Target, a bacterial DUF2750 domain-containing protein: MSQSGSQAAAFFREVRQSRVVWLVRDNDGMPTHLSADDTRSLPFWSTSARAQRAAKIWGHGLRVESMPLETWRDRELPDYARDGLKIGINWSGSRLVGWDFTPLEVLNRLAAAD

Starting minibinder: PPLSPEELDRVFARLAARALEIAARKGKMPSSTEATAIFRELAGDLSPEDKEELRRQLQRFIFKLAEAAGEGDKLPVIEVP

In silico complex, binder last:
């Protein structure tokens, strides 16, 4: 798990510098992952390169898109919280594994780094 | 100028009704492309603030219905020009 923890820490450092959050999607939307406890996670990446690698692993037709950090933090995360979604952070590797956070945990991590 | 909450509710109700019409015809929830087309037709001339609010509401509506139907493997994305 140290690689997954390092990838999560890098997310917060990298988005603070770039002010941009990355995602992958196709015409049907952004892929989610449903865990065994029925919690659904929506993944995001701190750089275009990380998102591109994930899109390649996940499958055909996914493209990389971005949004401003402020939009993600102030508008999207609260909506995800209302929907009961968790946030996947910098998932990587052939199995696309990584940390999941509640939107509140992400907001706290973003605020704490200031 | 931004729409009142009552006006937004009326626009949202039309968006939701159109999404359900597509779902009834197809037997599955609208794609992101179809949802974007509905949005452009019914809300495309609104202020950017009102468009963004309605975009989020429609996205949530479609996703929650898709989840209930066992189709929630993707979160729809509605593009606002």
């Amino acid at each position: 798990m140290s690689q997954s923890g390092s990838q999560a820490a890098a997310f917060f450092r990298e988005v603070r510098q770039s002010r941009v959050v990355w995602l992958v999607r196709d015409n049907d939307g952004m892929p989610t992952h449903l865990s065994a406890d029925d919690t659904r996670s929506l993944p995001f990446w701190s750089t275009s390169a990380r998102a591109q690698r994930a899109a390649k692993i996940w499958g055909h037709g996914l493209r990389v898109e971005s949004m401003p950090l402020e939009t993600w933090r102030d508008r999207e995360l609260p909506d995800y919280a209302r929907d009961g979604l968790k946030i996947g952070i910098n998932w990587s590797g052939s199995r696309l594994v990584g940390w999941d956070f509640t939107p509140l945990e992400v907001l706290n991590r973003l605020a704490a780094a200031d | 100028p931004p729409l009142s909450p009552e006006e937004l509710d009326r626009v949202f109700a039309r968006l939701a009704a159109r999404a359900l019409e597509i779902a009834a015809r197809k037997g599955k929830m609208p794609s992101s492309t179809e949802a974007t087309a509905i949005f452009r037709e019914l809300a495309g001339d609104l202020s950017p603030e009102d468009k963004e609010e309605l975009r989020r509401q429609l996205q949530r509506f479609i996703f929650k219905l898709a989840e209930a139907a066992g189709e929630g493997d993707k979160l729809p994305v509605i593009e606002v020009p």

All structures and outcomes described here were predicted by a model, and none came from an experiment.

## Variant 1: K64R, L75V

Relative to the starting design, the first reference, K64R with L75V was predicted to be detrimental to binding. Binder K64, on helix 3, had hydrogen-bonded to the backbone of target D83. Binder L75, in the following loop, had paired its backbone with target M30 and rested against M30 and L42. The variant could not be placed reliably on the target. Valine may have been too short for leucine's hydrophobic site, but the two mutations were not separated.

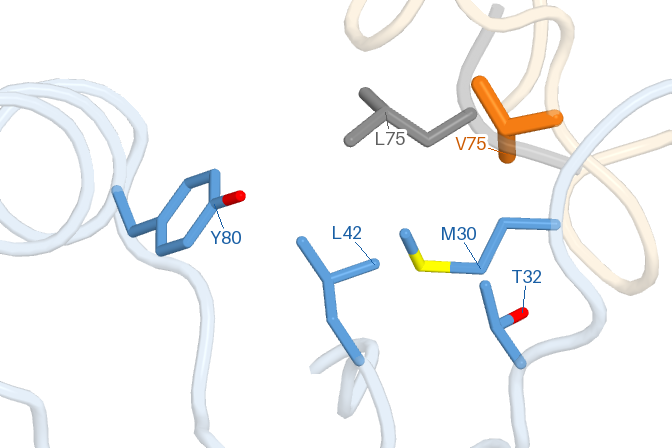
Binder L75V is shown near target M30, T32, L42 and Y80, with the old side chain gray, the new one orange and target residues blue. The close-ups each come from a single predicted structure, whose polar contacts are dashed; some don't hold up in repeat predictions, and the text doesn't count them.

## Variant 2: R14A, E71N

With R14A and E71N in place, the binder was expected to bind about as before, and the reference was kept. Neither position 14, on helix 1, nor loop position 71 made a lasting target contact before or after mutation, which probably explained why their charges were dispensable.

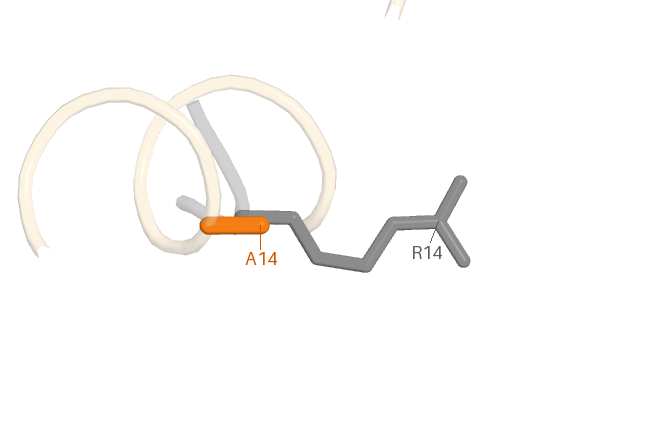
Binder R14A is shown, with no target residue near enough to draw.

## Variant 3: D73A

Computed against the reference, D73A was positive for binding. This loop residue kept its backbone hydrogen bonding to target T32, and the alanine also settled against target R40. A small nonpolar group apparently suited the spot better than a carboxylate, which is costly to shield from water even near an arginine. Elsewhere, binder K28 and R55 gained salt bridges to target D28 and D79, respectively, while binder G72 lost its hydrogen bonds to the target. This variant became the reference.

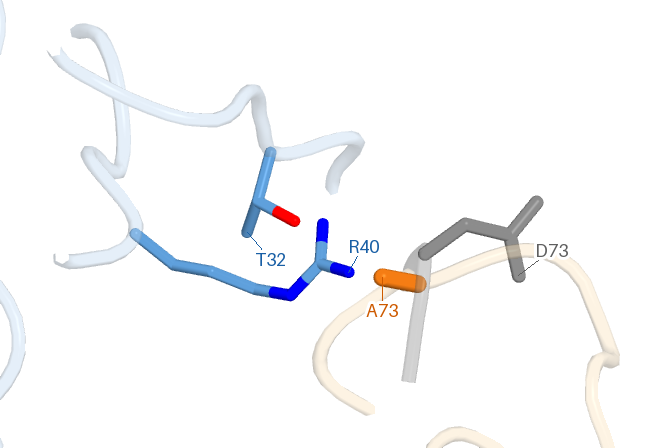
Binder D73A is shown beside target T32 and R40.

## Variant 4: E67Y, L75I

E67Y with L75I was predicted to be strongly detrimental relative to the reference. Binder E67, on helix 3, had formed a salt bridge with target R40, while binder L75 had nestled against target M30, L42 and Y80. No dependable bound arrangement emerged for the variant. Either the lost charge or isoleucine's branching near the backbone could have contributed.

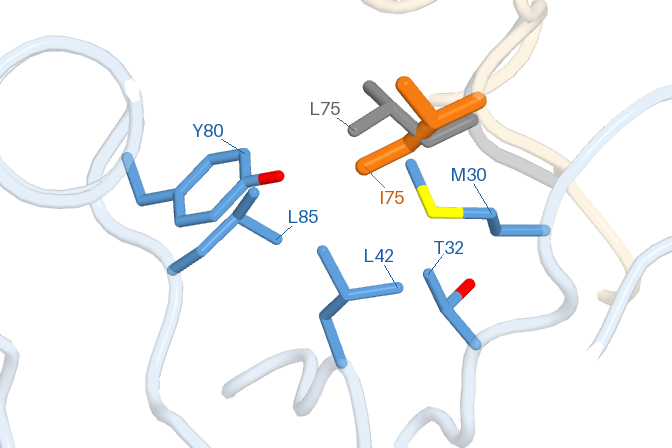
Binder L75I is shown among target M30, T32, L42, Y80 and L85.

## Variant 5: K74Y

Once K74Y was introduced, the binder was predicted to bind more loosely. Both side chains at this loop position lay along target D26 and D28 through P31, but only lysine formed a salt bridge with D26. Covering the same surface therefore seemed insufficient without the positive charge.

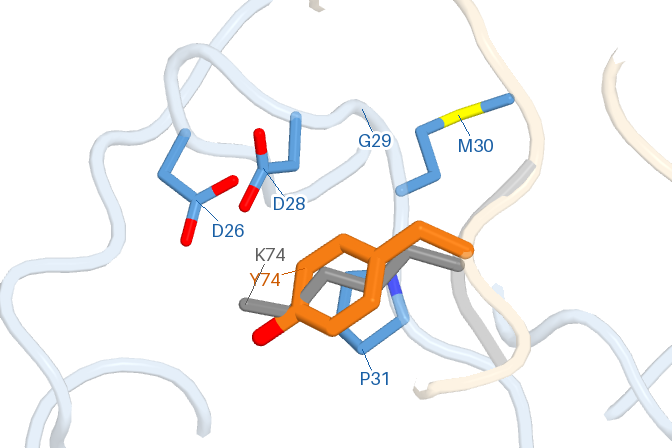
Binder K74Y is shown along target D26, D28, G29, M30 and P31.

## Variant 6: E52D, E67W

The computed outcome of E52D with E67W was negative for binding. On helix 3, binder D52 gained a salt bridge with target R75, which glutamate had only grazed. Binder W67 still leaned on target R40 but could not pair with its charge. The new salt bridge may have been worth less than the lost one, although neither mutation was tested alone.

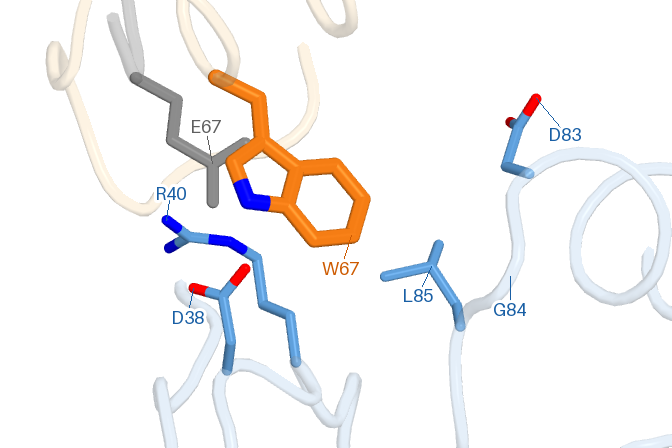
Binder E67W is shown near target D38, R40, D83 and L85.

## Variant 7: S31T

S31T was modelled as detrimental to binding relative to the reference. Serine and threonine at this binder loop position both made only glancing contact with target N27 and D28. Threonine added a methyl group, but the contacts did not explain the decline.

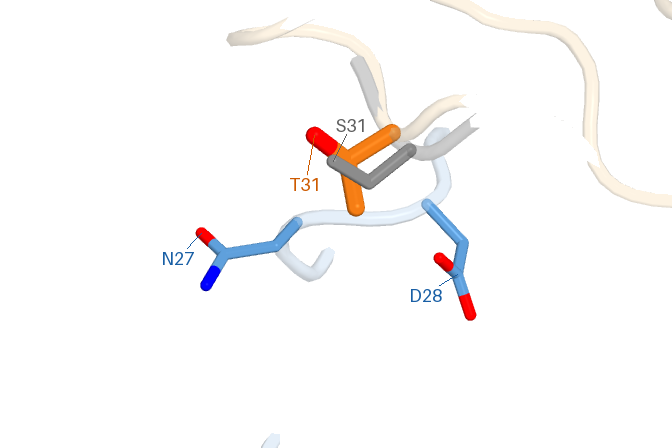
Binder S31T is shown beside target N27 and D28.

## Variant 8: Q59R, P76V

With Q59R and P76V, the binder was predicted to bind far more tightly. Binder Q59, on helix 3, had merely brushed target D83, whereas R59 formed salt bridges with E76 and D79 on the target's helix. Binder loop position 76 stayed at the fringe of target D28 and G29. A long, positive side chain reaching an acidic patch was the more evident explanation, though replacing proline could also have relaxed the loop. Both mutations entered the reference.

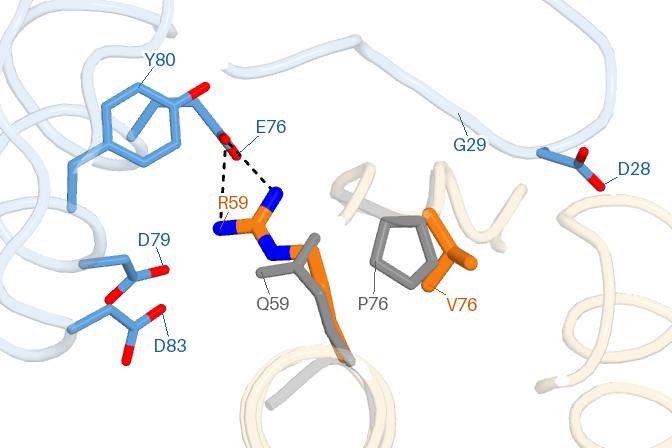
Binder Q59R and P76V are shown with target D28, G29, E76, D79, Y80 and D83.

## Variant 9: R59Y, F63H

Computed against the new reference, R59Y with F63H was strongly negative for binding. Tyrosine removed the charge that had paired with target E76 and D79. A helical turn away, the more polar histidine replaced a phenylalanine seated against target T32, R40 and L85. The model found no trustworthy placement for this variant, plausibly because both electrostatic and hydrophobic contacts suffered.

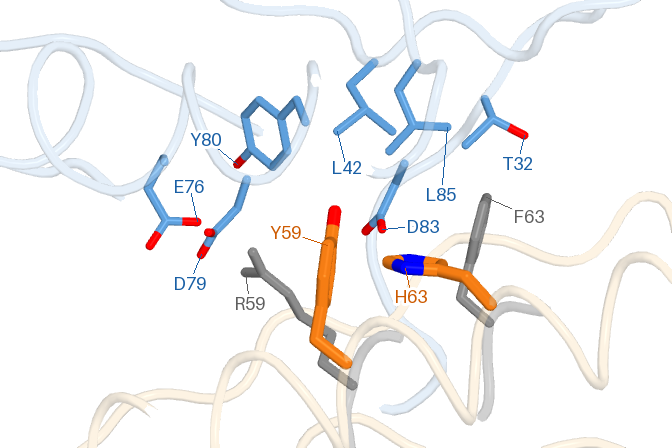
Binder R59Y and F63H are shown with target T32, E76, D79, Y80 and L85.

## Variant 10: S31T

On the updated reference, S31T was predicted to be neutral for binding and was not retained. Either side chain now rested against target N27. The same mutation had been unfavorable in variant 7, suggesting that its effect depended on the rest of the binder.

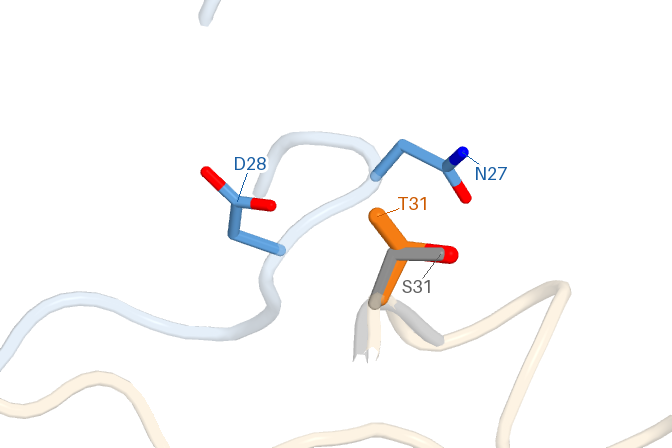
Binder S31T is shown next to target N27 and D28.

## Variant 11: K28R, R60Y

After K28R and R60Y, the binder was expected to bind much as before, so the reference stood. Binder loop position 28 lost its salt bridge to target D28. On helix 3, Y60 kept contact with target D83 but gave up the charge pairing. Among other shifts, binder R56 lost its bridge to target D79 and binder E53 gained one to target R82, which may have offset some of the losses.

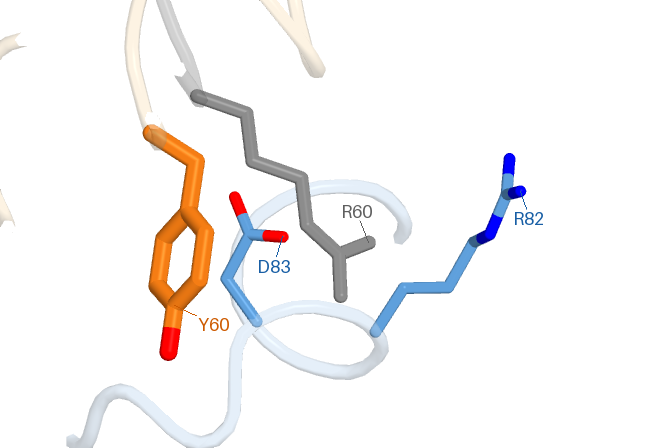
Binder R60Y is shown beside target R82 and D83.

## Variant 12: R55V, K74R

For R55V with K74R, the computed result was negative for binding. Binder R55, on helix 3, had bridged to target E76 and D79, despite lying near the like charge of target R75. Valine made no persistent contact. Binder R74 preserved the salt bridge to target D26 and most of lysine's packing, so R55V was the likelier cause.

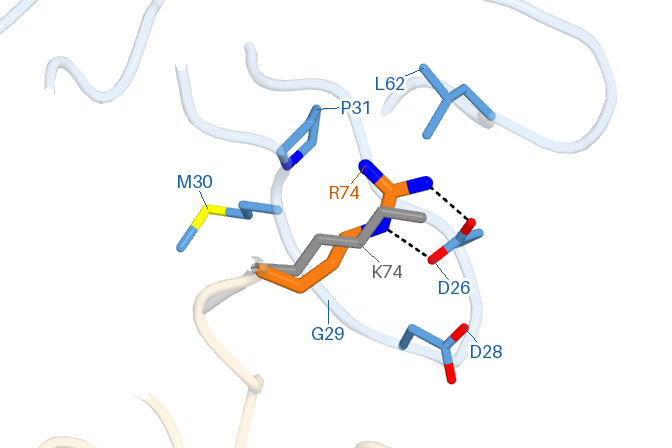
Binder K74R is shown along target D26, D28, G29, M30 and P31.

## Variant 13: T33D, F63W

T33D with F63W was modelled as neutral relative to the reference, and neither was kept. On helix 2, binder position 33 lost its hydrogen bond to target N27. Binder W63 retained phenylalanine's contacts with target T32, R40 and L85 and also reached D83, while binder E67 lost its hold on target R40. The larger ring seemed to fit, perhaps making up for the lost polar contacts.

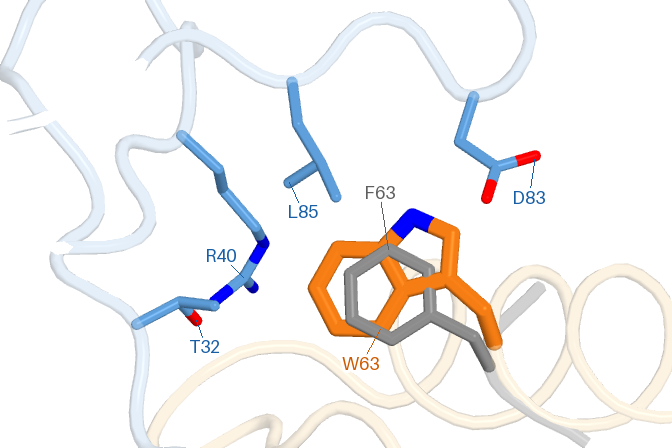
Binder F63W is shown among target T32, R40, D83 and L85.

## Variant 14: S32T, V76Y

Carrying S32T and V76Y, the binder was predicted to bind far more loosely. Binder T32, on helix 2, kept serine's hydrogen bonds to target N27, and binder Y76, like valine, only skimmed target D28 and G29. Elsewhere, binder K28 lost its salt bridge to target D28 and binder F63 parted from target T32. Added bulk may have shifted the interface, but contacts at the mutated sites did not explain so large a drop.

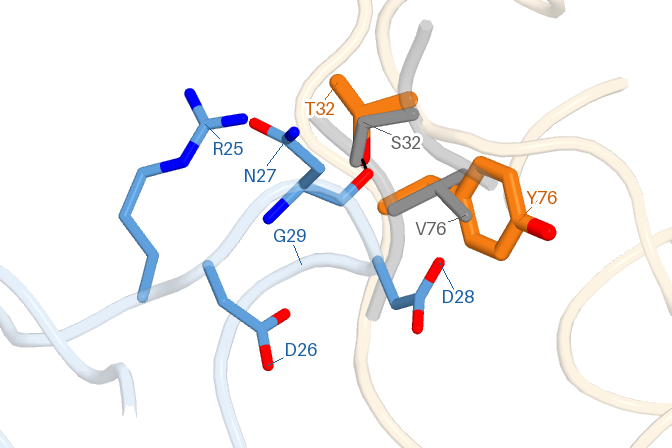
Binder S32T and V76Y are shown with target R25 through G29.

## Variant 15: F63H, E71K

Compared with the reference, F63H with E71K gave a negative computed outcome for binding. Histidine only brushed target R40, giving up phenylalanine's packing against target T32, R40 and L85. Binder position 71 again made no lasting contact. This pointed to a need for a large hydrophobic ring at binder position 63, though an effect of the charge reversal could not be excluded.

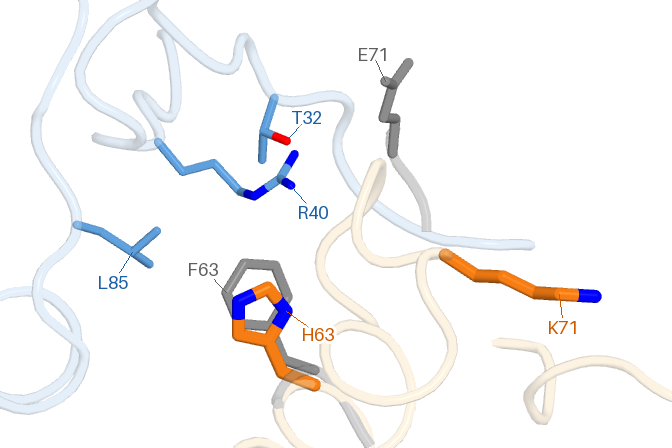
Binder F63H and E71K are shown with target T32, R40 and L85.

## Variant 16: E67P, L75F

E67P with L75F was predicted to be highly detrimental relative to the reference. The binder docked differently. Its P67 no longer engaged target R40, and its F75 left target M30 for D79, Y80 and L85, with a backbone hydrogen bond to D83. Proline could have distorted helix 3, and phenylalanine could have been too bulky for leucine's site.

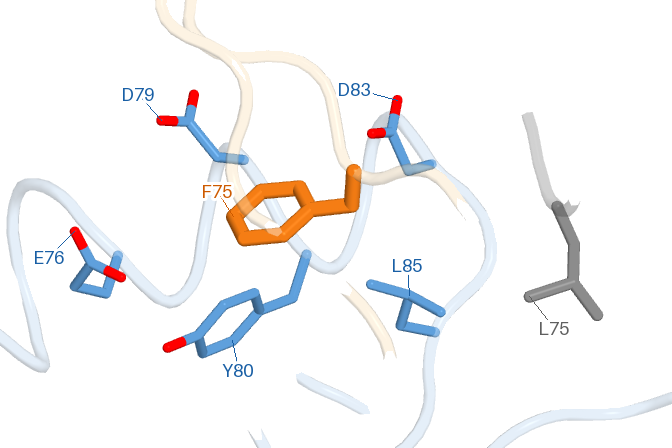
Binder L75F is shown near target E76, D79, Y80, D83 and L85, with the old binder overlaid on the new pose.

## Variant 17: L15M, L65R

Once L15M and L65R were made, the binder was predicted to bind more tightly. Neither position 15, on helix 1, nor position 65, on helix 3, held a stable target contact before or after, so the contacts did not explain the gain. Altered packing within the binder, or extra positive charge near an acidic target surface, were possibilities only. Both mutations joined the reference.

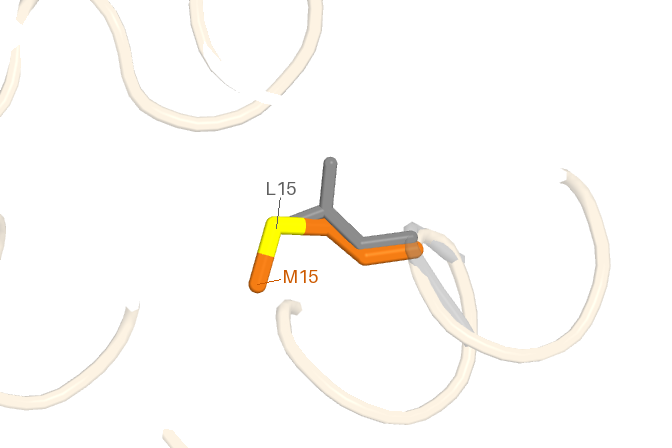
Binder L15M is shown, with no target residue within drawing distance.

## Variant 18: L75W

Computed against that reference, L75W was strongly negative for binding. Tryptophan kept the backbone hydrogen bond with target M30, but its side chain lay against target L42, D83 and L85 instead of M30 and Y80. Binder F63 also lost contact with target L85. The large ring appeared to overflow leucine's site and disturb the neighboring packing.

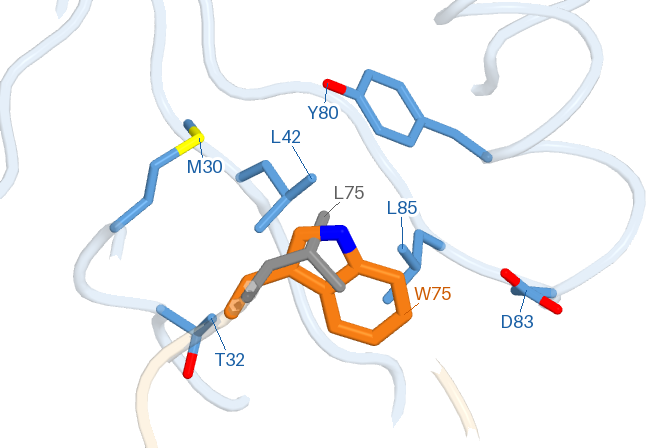
Binder L75W is shown among target M30, L42, Y80, D83 and L85.

## The final design

The best design combined L15M, Q59R, L65R, D73A and P76V, and was predicted to bind far better than the starting one.

Final sequence: PPLSPEELDRVFARMAARALEIAARKGKMPSSTEATAIFRELAGDLSPEDKEELRRQLRRFIFKRAEAAGEGAKLVVIEVP

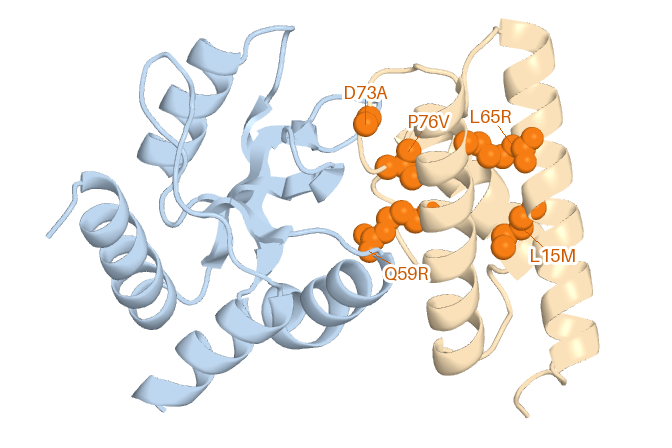
The whole final complex is shown with the target pale blue, the binder pale orange and the side chains that differ from the start as orange spheres.

## What the predictions favored

Opposite the target's acidic helix, the predictions favored long, positive side chains on binder helix 3. Binder R55 and R59 paired with target E76 and D79, and variants that removed either fared worse, though always alongside another mutation. Binder R56 and R60 added salt bridges, with R60 appearing more replaceable. Opposite target R40, the preferred set was glutamate at binder position 67, alanine rather than aspartate at 73, and a large hydrophobic ring at 63, where tryptophan seemed tolerable in place of phenylalanine.

Along the target loop from D26 to T32, the favored design made backbone hydrogen bonds through binder positions 32, 73 and 75. It also kept a positive residue at binder position 74 for target D26, and leucine at 75 for target M30 and Y80. Every variant that replaced this leucine fared worse, although only tryptophan was tested alone.

The predictions thus argued against reshaping binder L75, removing the positive charge at 55, 59 or 74, placing histidine at 63, putting an aromatic residue or proline at 67, or enlarging 32 and 76 together.